Target, Carboxylesterase 18 from Mesangiospermae: MDTQISKPTKHHHRHQRLVLPWKTRITLFFLNTFNDAARRRDGTINRRLFTLLDSFSLKTPPNPKPRYGVKTFDITVDPSRNLWFRLFVPCHPQSESDPQLPVVVFFHGGGFVYLAPDFKAYDDVCRRFAREIPAVVVSVNYRLAPEHRYPAQYEDGFDVLKFLDEQSHILPENADLSRCFLAGDSAGGNLAHHVTKRVCESKFTHLKASH

Starting minibinder: SRIPSFIIVMPKDGEIITVVVFMKNGVVYAKLFSDDGDDVVEAVSSGSITLTPLSDGTLVLVDDDDDDDDDDEEDVFWDVVIEVFRGLTRFRKS

Here is the predicted structure of the unmutated complex.
Amino acid sequence: MDTQISKPTKHHHRHQRLVLPWKTRITLFFLNTFNDAARRRDGTINRRLFTLLDSFSLKTPPNPKPRYGVKTFDITVDPSRNLWFRLFVPCHPQSESDPQLPVVVFFHGGGFVYLAPDFKAYDDVCRRFAREIPAVVVSVNYRLAPEHRYPAQYEDGFDVLKFLDEQSHILPENADLSRCFLAGDSAGGNLAHHVTKRVCESKFTHLKASH
Amino acid sequence: SRIPSFIIVMPKDGEIITVVVFMKNGVVYAKLFSDDGDDVVEAVSSGSITLTPLSDGTLVLVDDDDDDDDDDEEDVFWDVVIEVFRGLTRFRKS
Repeated sequence: MDTQISKPTKHHHRHQRLVLPWKTRITLFFLNTFNDAARRRDGTINRRLFTLLDSFSLKTPPNPKPRYGVKTFDITVDPSRNLWFRLFVPCHPQSESDPQLPVVVFFHGGGFVYLAPDFKAYDDVCRRFAREIPAVVVSVNYRLAPEHRYPAQYEDGFDVLKFLDEQSHILPENADLSRCFLAGDSAGGNLAHHVTKRVCESKFTHLKASH
Repeated sequence: SRIPSFIIVMPKDGEIITVVVFMKNGVVYAKLFSDDGDDVVEAVSSGSITLTPLSDGTLVLVDDDDDDDDDDEEDVFWDVVIEVFRGLTRFRKS
């Protein structure tokens, strides 16, 4: 498998630490405050305000050149739902016992109502996972409420797993999809657990066996 | 301030292994759920960070002193999450 991975047009800030720096913590505080105010006004999110905040301060583009030892690519699963993921590929991964890398499918938090894989905080965390585990990380951009209600988030999560199983050549050759973890914080952790239940009830080619 | 919980789930042969990592009062804990019992605990405990089992099977990072490079509770939290991942990757039983 080569580095032939399509990428979206998003771009943003770079040179952020994997750990949440104080500037990021302050920015997230203001972002959370604005989202709370917008939601309380009419029970819906002021998506326009949220989009403006995202465009100015918190998003990072993918970078096929390594940053902190990790390359990133954005891959479209289904453009009609804006379903895509950010792929994190470590450059010089060496496991003590295994040259193959596990795959971590990551679901961001945010109560199913905001945030995305290209949000700096999540980009930083997933880059650290890719480098330090080491692993190939798939950070999922699932559809958000209230525009897309339950069960859209769970359908999107499952469809990414199905996509990875059916299109395994998109992953680096050293990615071992038979050793897959699903993970997330807050709402993302809930999503990871529910998707895993459905995966266990389904028949997949690579998620349970090597090819 | 509140540290979010982090969930790691590994599907394995139609079963689910789940680890929840959380912080309470500055202490990092990991709670493990496995049909196989002790195998998951051993895999996590053999990582580079030592997690000590409590009587109910919950693992805790016991660190009374800030000695080396620990300037941030958030860094310790992610260090534990990463070590759980590393332990589980070495746990290769199908």

The structures and outcomes here all come from modelling, and none has been checked by experiment.

The first design swaps I to T at position 7 and K to R at position 31. The binder's I7, in its first strand, makes a backbone hydrogen bond with the target's G184 and rests against G189, while K31 has no lasting target contact. Following these swaps, the binder is predicted to bind about as strongly as before, so the start remains the working design. T7 keeps the same contacts despite some repositioning, and R31 stays out of the interface. Threonine branches like isoleucine, which may help preserve the strand's shape.

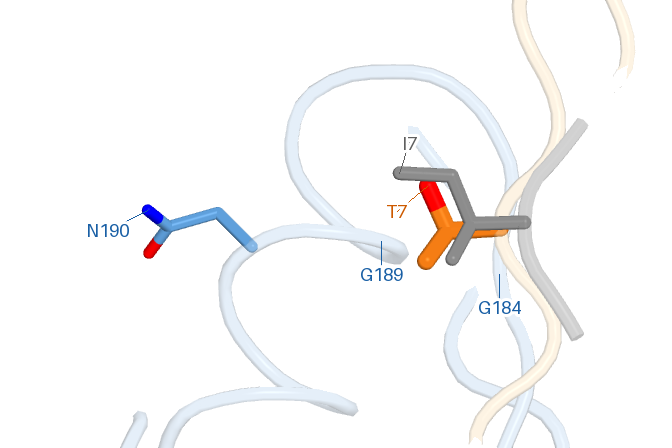
I to T at position 7 near the target's G184, G189 and N190, with the old side chain gray, the new one orange and target residues blue. Throughout, dashed lines are the polar contacts of just the one model drawn; only those that persist from model to model count as bonds in the text.

The next design swaps L to I at position 88, in the binder's second helix, where leucine lies against the target's F181. If this swap is made, binding is expected to be poorer. I88 still meets F181, and the binder's T89 and R92 pick up contacts, but I82 loses the target's I133, and F85 loses F129 and A183. Isoleucine branches closer to the backbone, which may alter how the helix sits.

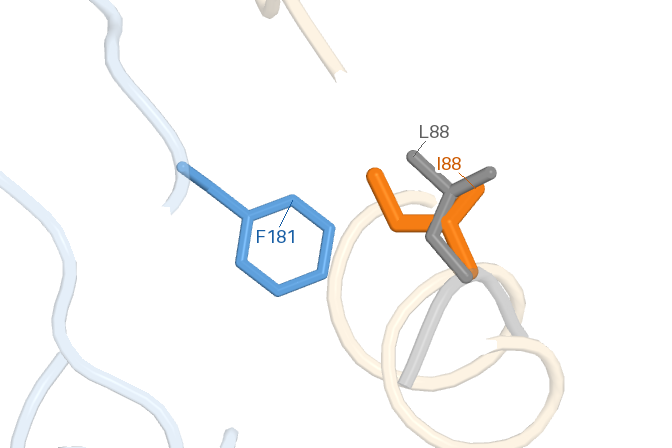
L to I at position 88, with the target's F181.

Back in the first strand comes I to R at position 8. Isoleucine only grazes the target's F181, L182 and A183. Relative to the working design, this one is predicted to bind far worse. R8 brushes F181 and L182, and the binder moves, its F6, V9 and I16 losing the target's D185, H193 and K197, respectively. A long, charged side chain probably fits badly in these hydrophobic surroundings, so even a lightly engaged position can matter.

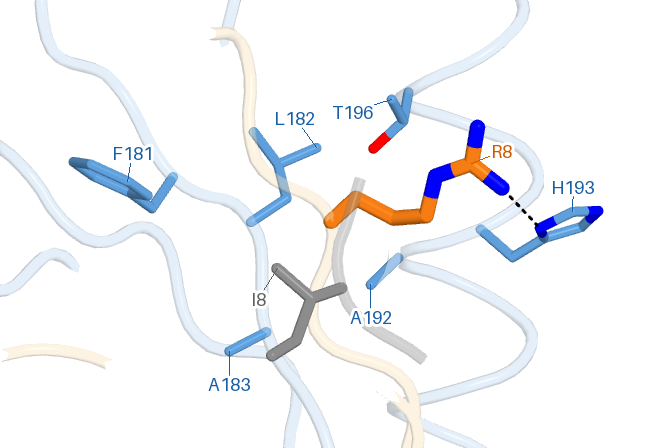
I to R at position 8, with the target's F181, L182, A183, A192, H193 and T196.

Two swaps follow together, F to W at position 6 and F to Y at position 85. The binder's F6 nestles among the target's F106, F129, A183, G184 and D185, and its F85 meets V104, F129, I133, F181 and A183. This variant shows far poorer predicted binding. The modelling finds no reliable placement for the binder, so there are no new contacts to read. Both rings grow and gain a polar group, which may overload a snug, greasy site, but neither can be singled out.

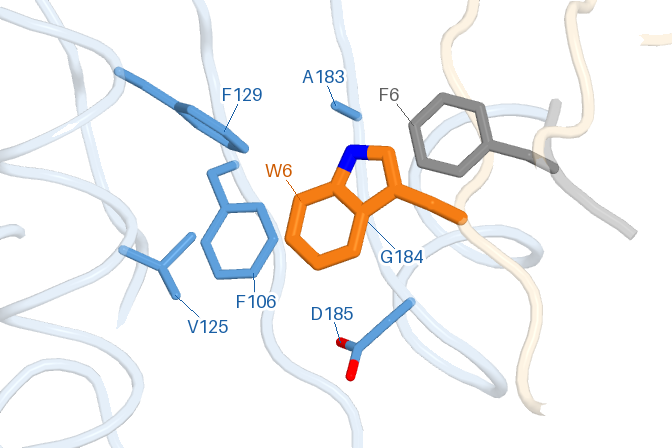
F to W at position 6, with the target's F106, V125, F129, A183, G184 and D185.

Another design swaps F to Y at position 6, changing only the ring beside the target's F106, F129 and A183 to D185. Taken on its own, this swap appears to disfavor binding in the model. Y6 keeps most of these neighbours but loses A183 as the binder resettles. The added hydroxyl probably needs room and a hydrogen-bond partner that the site does not readily offer.

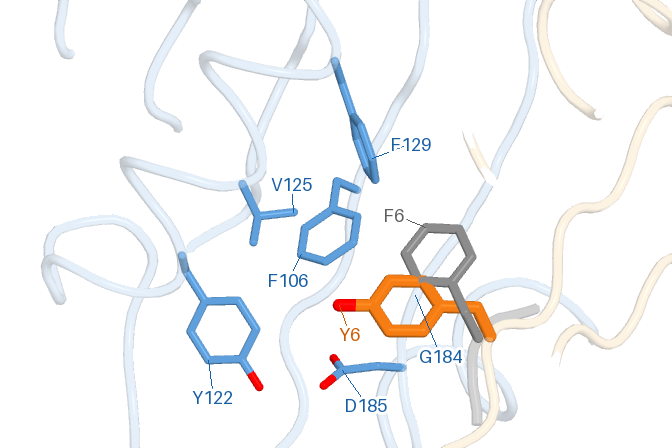
F to Y at position 6, with the old binder laid onto the new pose and the target's F106, Y122, V125, F129, G184 and D185.

The same ring, wedged against the target's F106 and F129, is next swapped F to S at position 6. With serine built in, the target is expected to find the binder a much looser partner. S6 only skims G184, D185, S186 and G189. The binder's W78 reaches F106 and D185 instead, while its I82 loses I133 and its F85 loses F129. Serine probably leaves a hollow that the helix cannot fill without sacrificing its own packing.

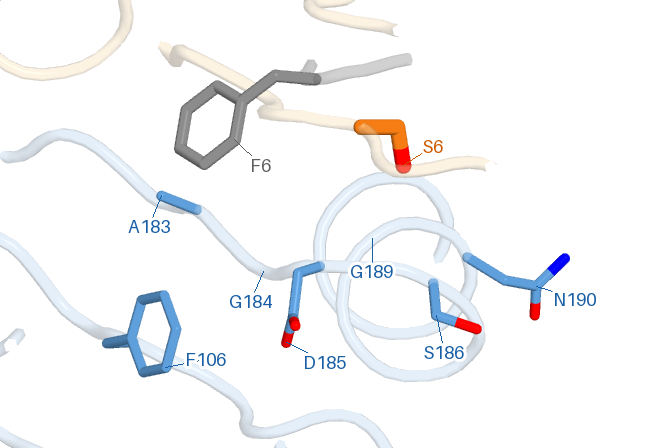
F to S at position 6, with the target's F106, A183, G184, D185, S186, G189 and N190.

Returning to the leucine beside the target's F181, a design swaps L to Y at position 88. Following this swap, the binder is predicted to bind more weakly. Y88 still touches F181, but the binder shifts and its F85 parts from the target's F129 and A183. The bulkier ring may nudge the helix out of place.

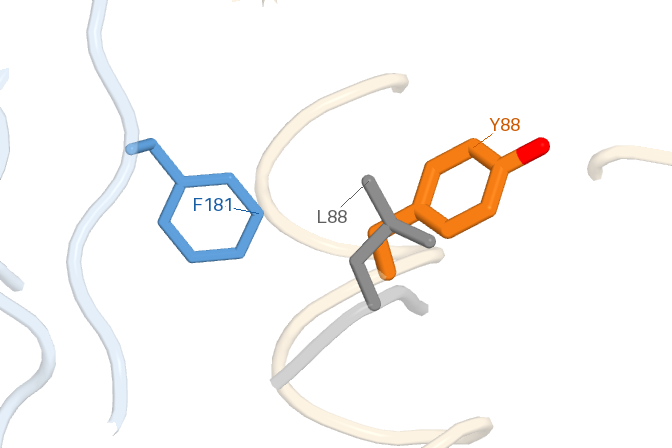
L to Y at position 88, with the target's F181.

That leucine, with its contact to the target's F181, is then swapped L to S at position 88. If serine takes its place, binding is expected to be poorer. S88 also reaches F181, yet the binder's F85 again loses the target's F129. A smaller, a larger and a differently branched residue all fare worse here, which suggests that leucine's particular shape helps seat the helix.

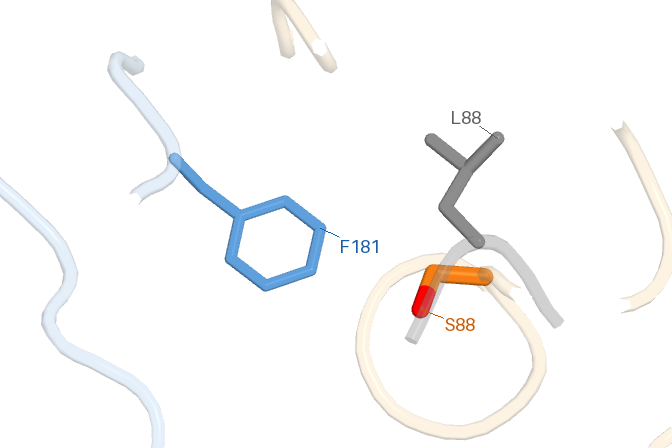
L to S at position 88, with the target's F181.

Earlier in that helix comes D to E at position 75. The aspartate has only glancing contact with the target's R17 and R128. Relative to the working design, this one is predicted to bind better, and it becomes the new working design. The binder adjusts its position, though E75 itself only brushes R128, so the contacts do not explain the gain. Glutamate keeps a negative charge near the arginines and generally suits a helix better than aspartate, which may contribute.

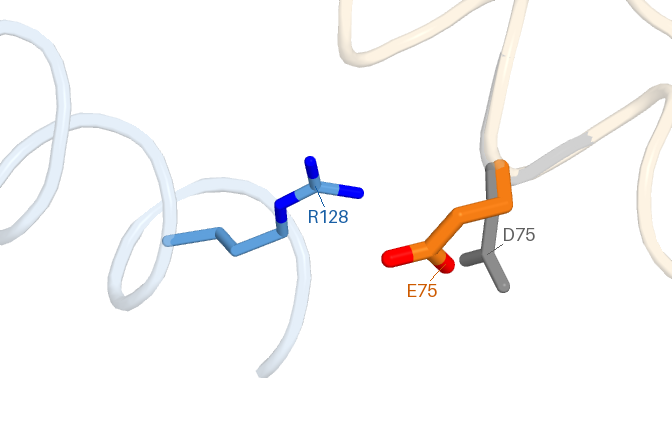
D to E at position 75, with the old binder laid onto the new pose and the target's R128.

The next design combines L to V at position 32 with W to F at position 78. The binder's L32, in its third strand, makes no consistent target contact, while its W78 lies against the target's V125 and F129. This variant shows better predicted binding, and both swaps join the working design. V32 remains out of contact, and F78 keeps V125 and F129 while adding L28. As the binder resettles, its E74 comes against the target's T27 and L28 and hydrogen-bonds to the L28 backbone. These contacts may account for the gain, but the credit cannot be divided between the swaps.

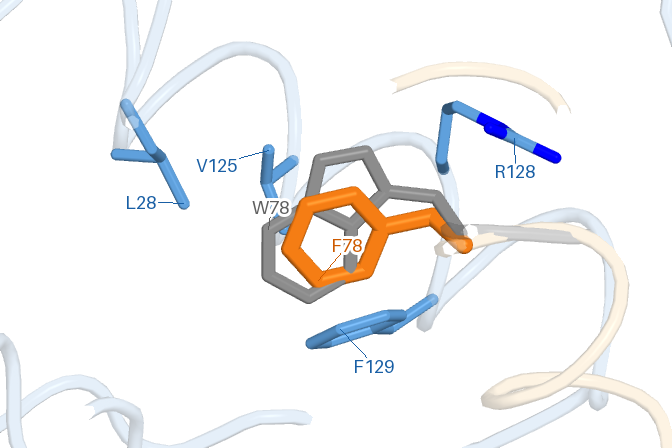
W to F at position 78, with the old binder laid onto the new pose and the target's L28, V125, R128 and F129.

Next come E to D at position 74 and K to L at position 93. The binder's E74 now lies along the target's T27, L28 and F29, hydrogen-bonding to the backbone of L28 and F29, and its K93 forms a salt bridge with the target's D98. Taken together, the swaps appear to disfavor binding strongly in the model. D74 only grazes R25, and L93 rests against R179. Aspartate may be too short to reach the backbone, and leucine cannot form a salt bridge, so either or both could be responsible.

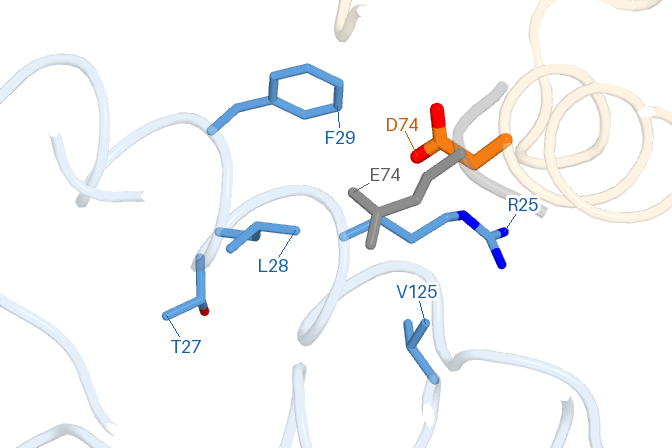
E to D at position 74, with the target's R25, T27, L28, F29 and V125.

Another design swaps S to M at position 5 and P to V at position 11. The binder's S5, in a loop, shares a backbone hydrogen bond with the target's S186, and its P11 touches T196. With both swaps built in, the target is expected to find the binder an essentially unchanged partner, and the working design stands. M5 keeps the bond, which needs no particular side chain, and V11 meets C200 instead of T196, apparently an even trade.

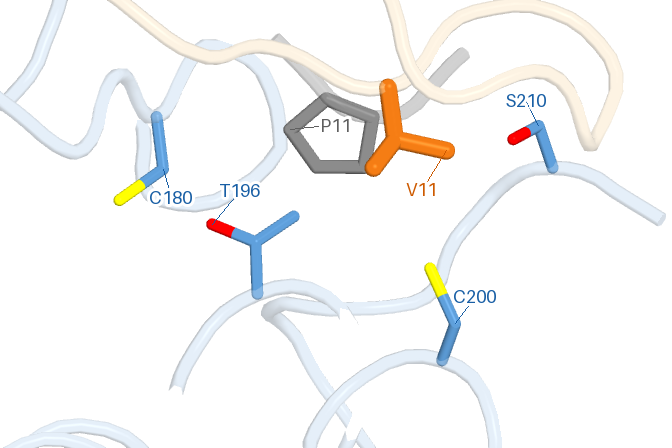
P to V at position 11, with the target's C180, T196, C200 and S210.

The swap F to M at position 85 replaces a ring that, in the working design, sits among the target's V104, I133, F181 and A183. Following this swap, the binder is predicted to bind more weakly. M85 keeps V104, I133 and F181 and trades A183 for F129, while the binder's E74 loses its bond to the target's F29. Methionine is hydrophobic too, but its flexible chain probably fills this space less firmly than a flat ring.

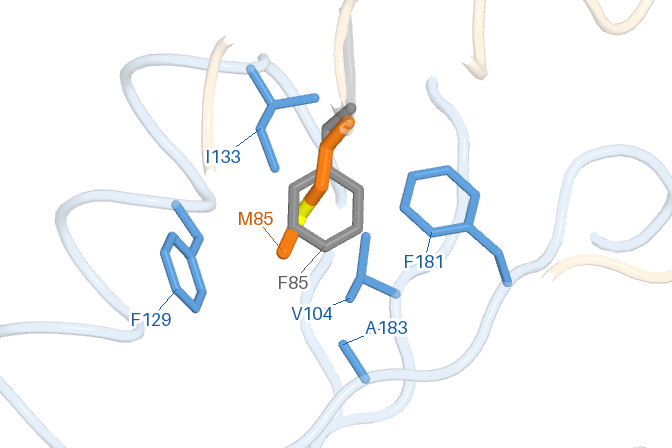
F to M at position 85, with the target's V104, F129, I133, F181 and A183.

A further design pairs S to M at position 5 with F to M at position 85, altering the residue bonded to the target's S186 and the ring beside V104, I133, F181 and A183. If both swaps are made, binding is expected to be far poorer. M5 retains its backbone bond, but M85 holds only F129 and I133, and the displaced binder's E74 loses the target's T27 and L28. The drop exceeds that for M85 alone, so a swap tolerated in one setting may be costly in another.

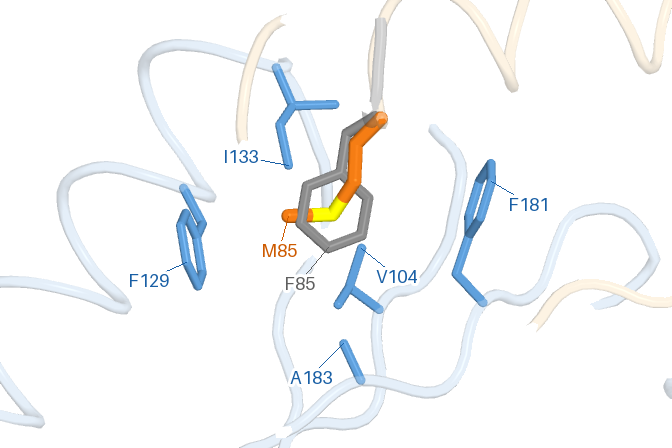
F to M at position 85 in the design that also carries M5, with the target's V104, F129, I133, F181 and A183.

Then I to T at position 7 accompanies F to M at position 85. The isoleucine contacts the target's G184 and G189, and the phenylalanine V104, I133, F181 and A183. Relative to the working design, this one is predicted to bind far worse. T7 keeps its contacts, while M85 meets V104, F129 and I133 but not F181 or A183. The binder's E75 gains a salt bridge with the target's R25, but its E74 loses T27 and L28. With the ring gone, the interface may have less tolerance for changes along the strand.

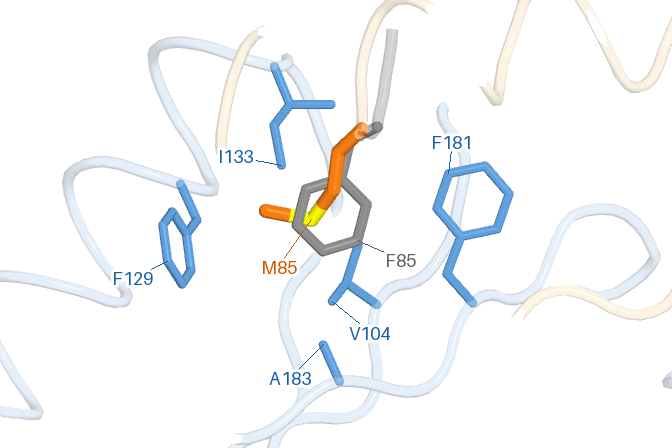
F to M at position 85 in the design that also carries T7, with the target's V104, F129, I133, F181 and A183.

The next design swaps E to R at position 73 and F to W at position 78. The binder's E73 only skims the target's F29, while its F78 rests on L28, V125 and F129. This variant shows roughly unchanged predicted binding and is not carried forward. R73 remains peripheral, W78 meets the same residues as F78, and the binder's E74 adds a hydrogen bond to the target's T27. Either ring seems to fit, which cautions against crediting the earlier gain to F78 alone.

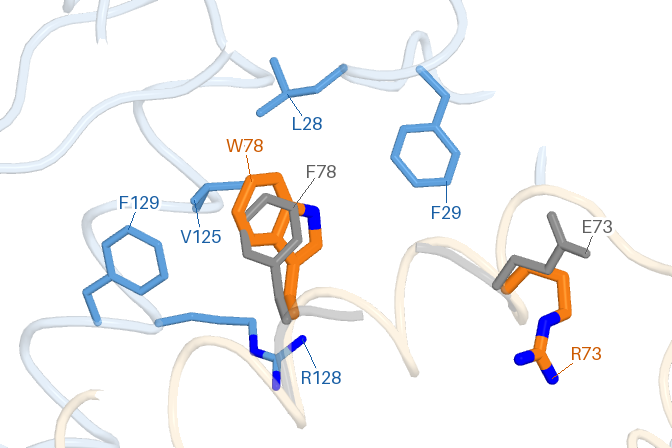
F to W at position 78 and E to R at position 73, with the target's L28, F29, V125, R128 and F129.

One helical turn along comes I to M at position 82, where isoleucine sits against the target's R128, F129, E132 and I133. Taken on its own, this swap appears to disfavor binding in the model. M82 loses I133, and as the binder shifts, its E74 leaves the target's T27 and its R92 loses a hydrogen bond to the C180 backbone. Isoleucine's compact shape probably braces the helix better than a flexible chain does.

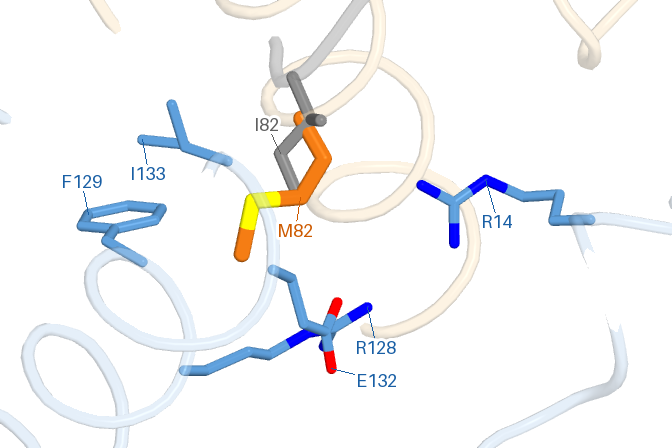
I to M at position 82, with the target's R14, R128, F129, E132 and I133.

Another design swaps F to H at position 6 and E to K at position 74. The binder's F6 lies among the target's F106, F129 and A183 to D185, and its E74 runs along T27 to F29, bonding to the backbone of L28 and F29. With both swaps built in, the target is expected to find the binder a much looser partner. H6 retains only D185, K74 moves over to P21, and the binder's F78 loses L28. Histidine is probably too polar for the pocket, and lysine cannot accept hydrogen bonds as glutamate does, though their separate costs are unknown.

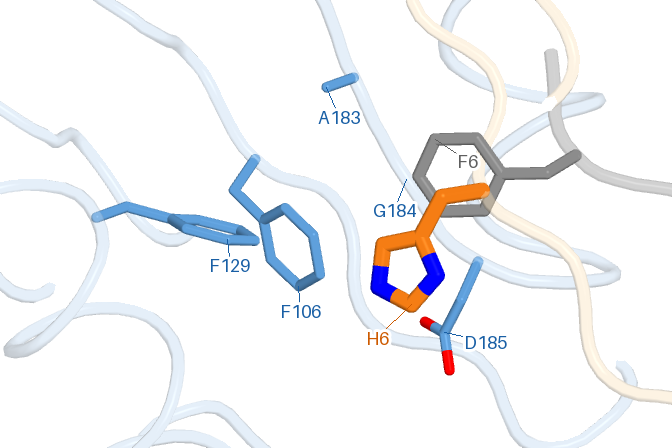
F to H at position 6, with the target's F106, F129, A183, G184 and D185.

The best design overall carries D to E at position 75, L to V at position 32 and W to F at position 78. Its interface is modelled with confidence, and it is predicted to bind far better than the start.

Final sequence: SRIPSFIIVMPKDGEIITVVVFMKNGVVYAKVFSDDGDDVVEAVSSGSITLTPLSDGTLVLVDDDDDDDDDDEEEVFFDVVIEVFRGLTRFRKS

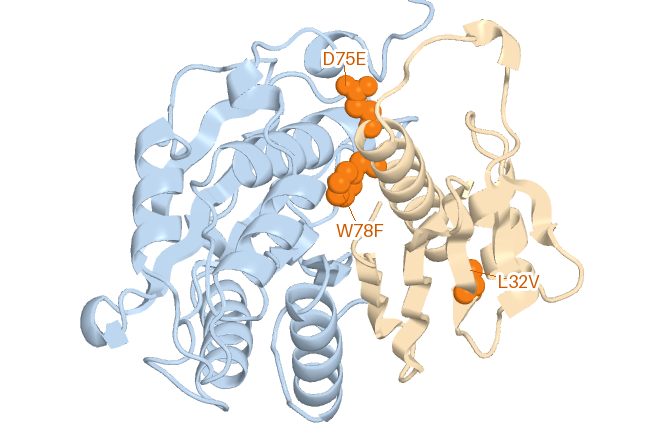
The whole final complex, with the target pale blue, the binder pale orange and the side chains that differ from the start as orange spheres.

The predictions favor a binder that lays both a strand and a helix against this target. The binder's S5, I7 and V9 bond backbone to backbone with the target's S186, G184 and L182, and the hydrophobic face around them needs a close fit. Phenylalanine is preferred at position 6, against the target's F106 and F129, and at position 85, against V104, I133 and F181. Isoleucine suits position 82 and leucine position 88, while position 78 seems to accept either phenylalanine or tryptophan.

Around this core, the models favor glutamate at position 75, near the target's R17 and R128, and keeping E74 for its hydrogen bonds to the target's L28 and F29 backbone. The best design also has salt bridges from its D67 and D71 to the target's R14, from D79 to R17 and R128, and from K93 to D98, though none is tested in isolation.

The predictions argue against polar or small residues at position 6, arginine at position 8, and methionine at position 82 or 85. Positions 5, 7, 11, 31 and 73 look more forgiving, but the swaps at 5 and 7 appear costly once F85 is replaced.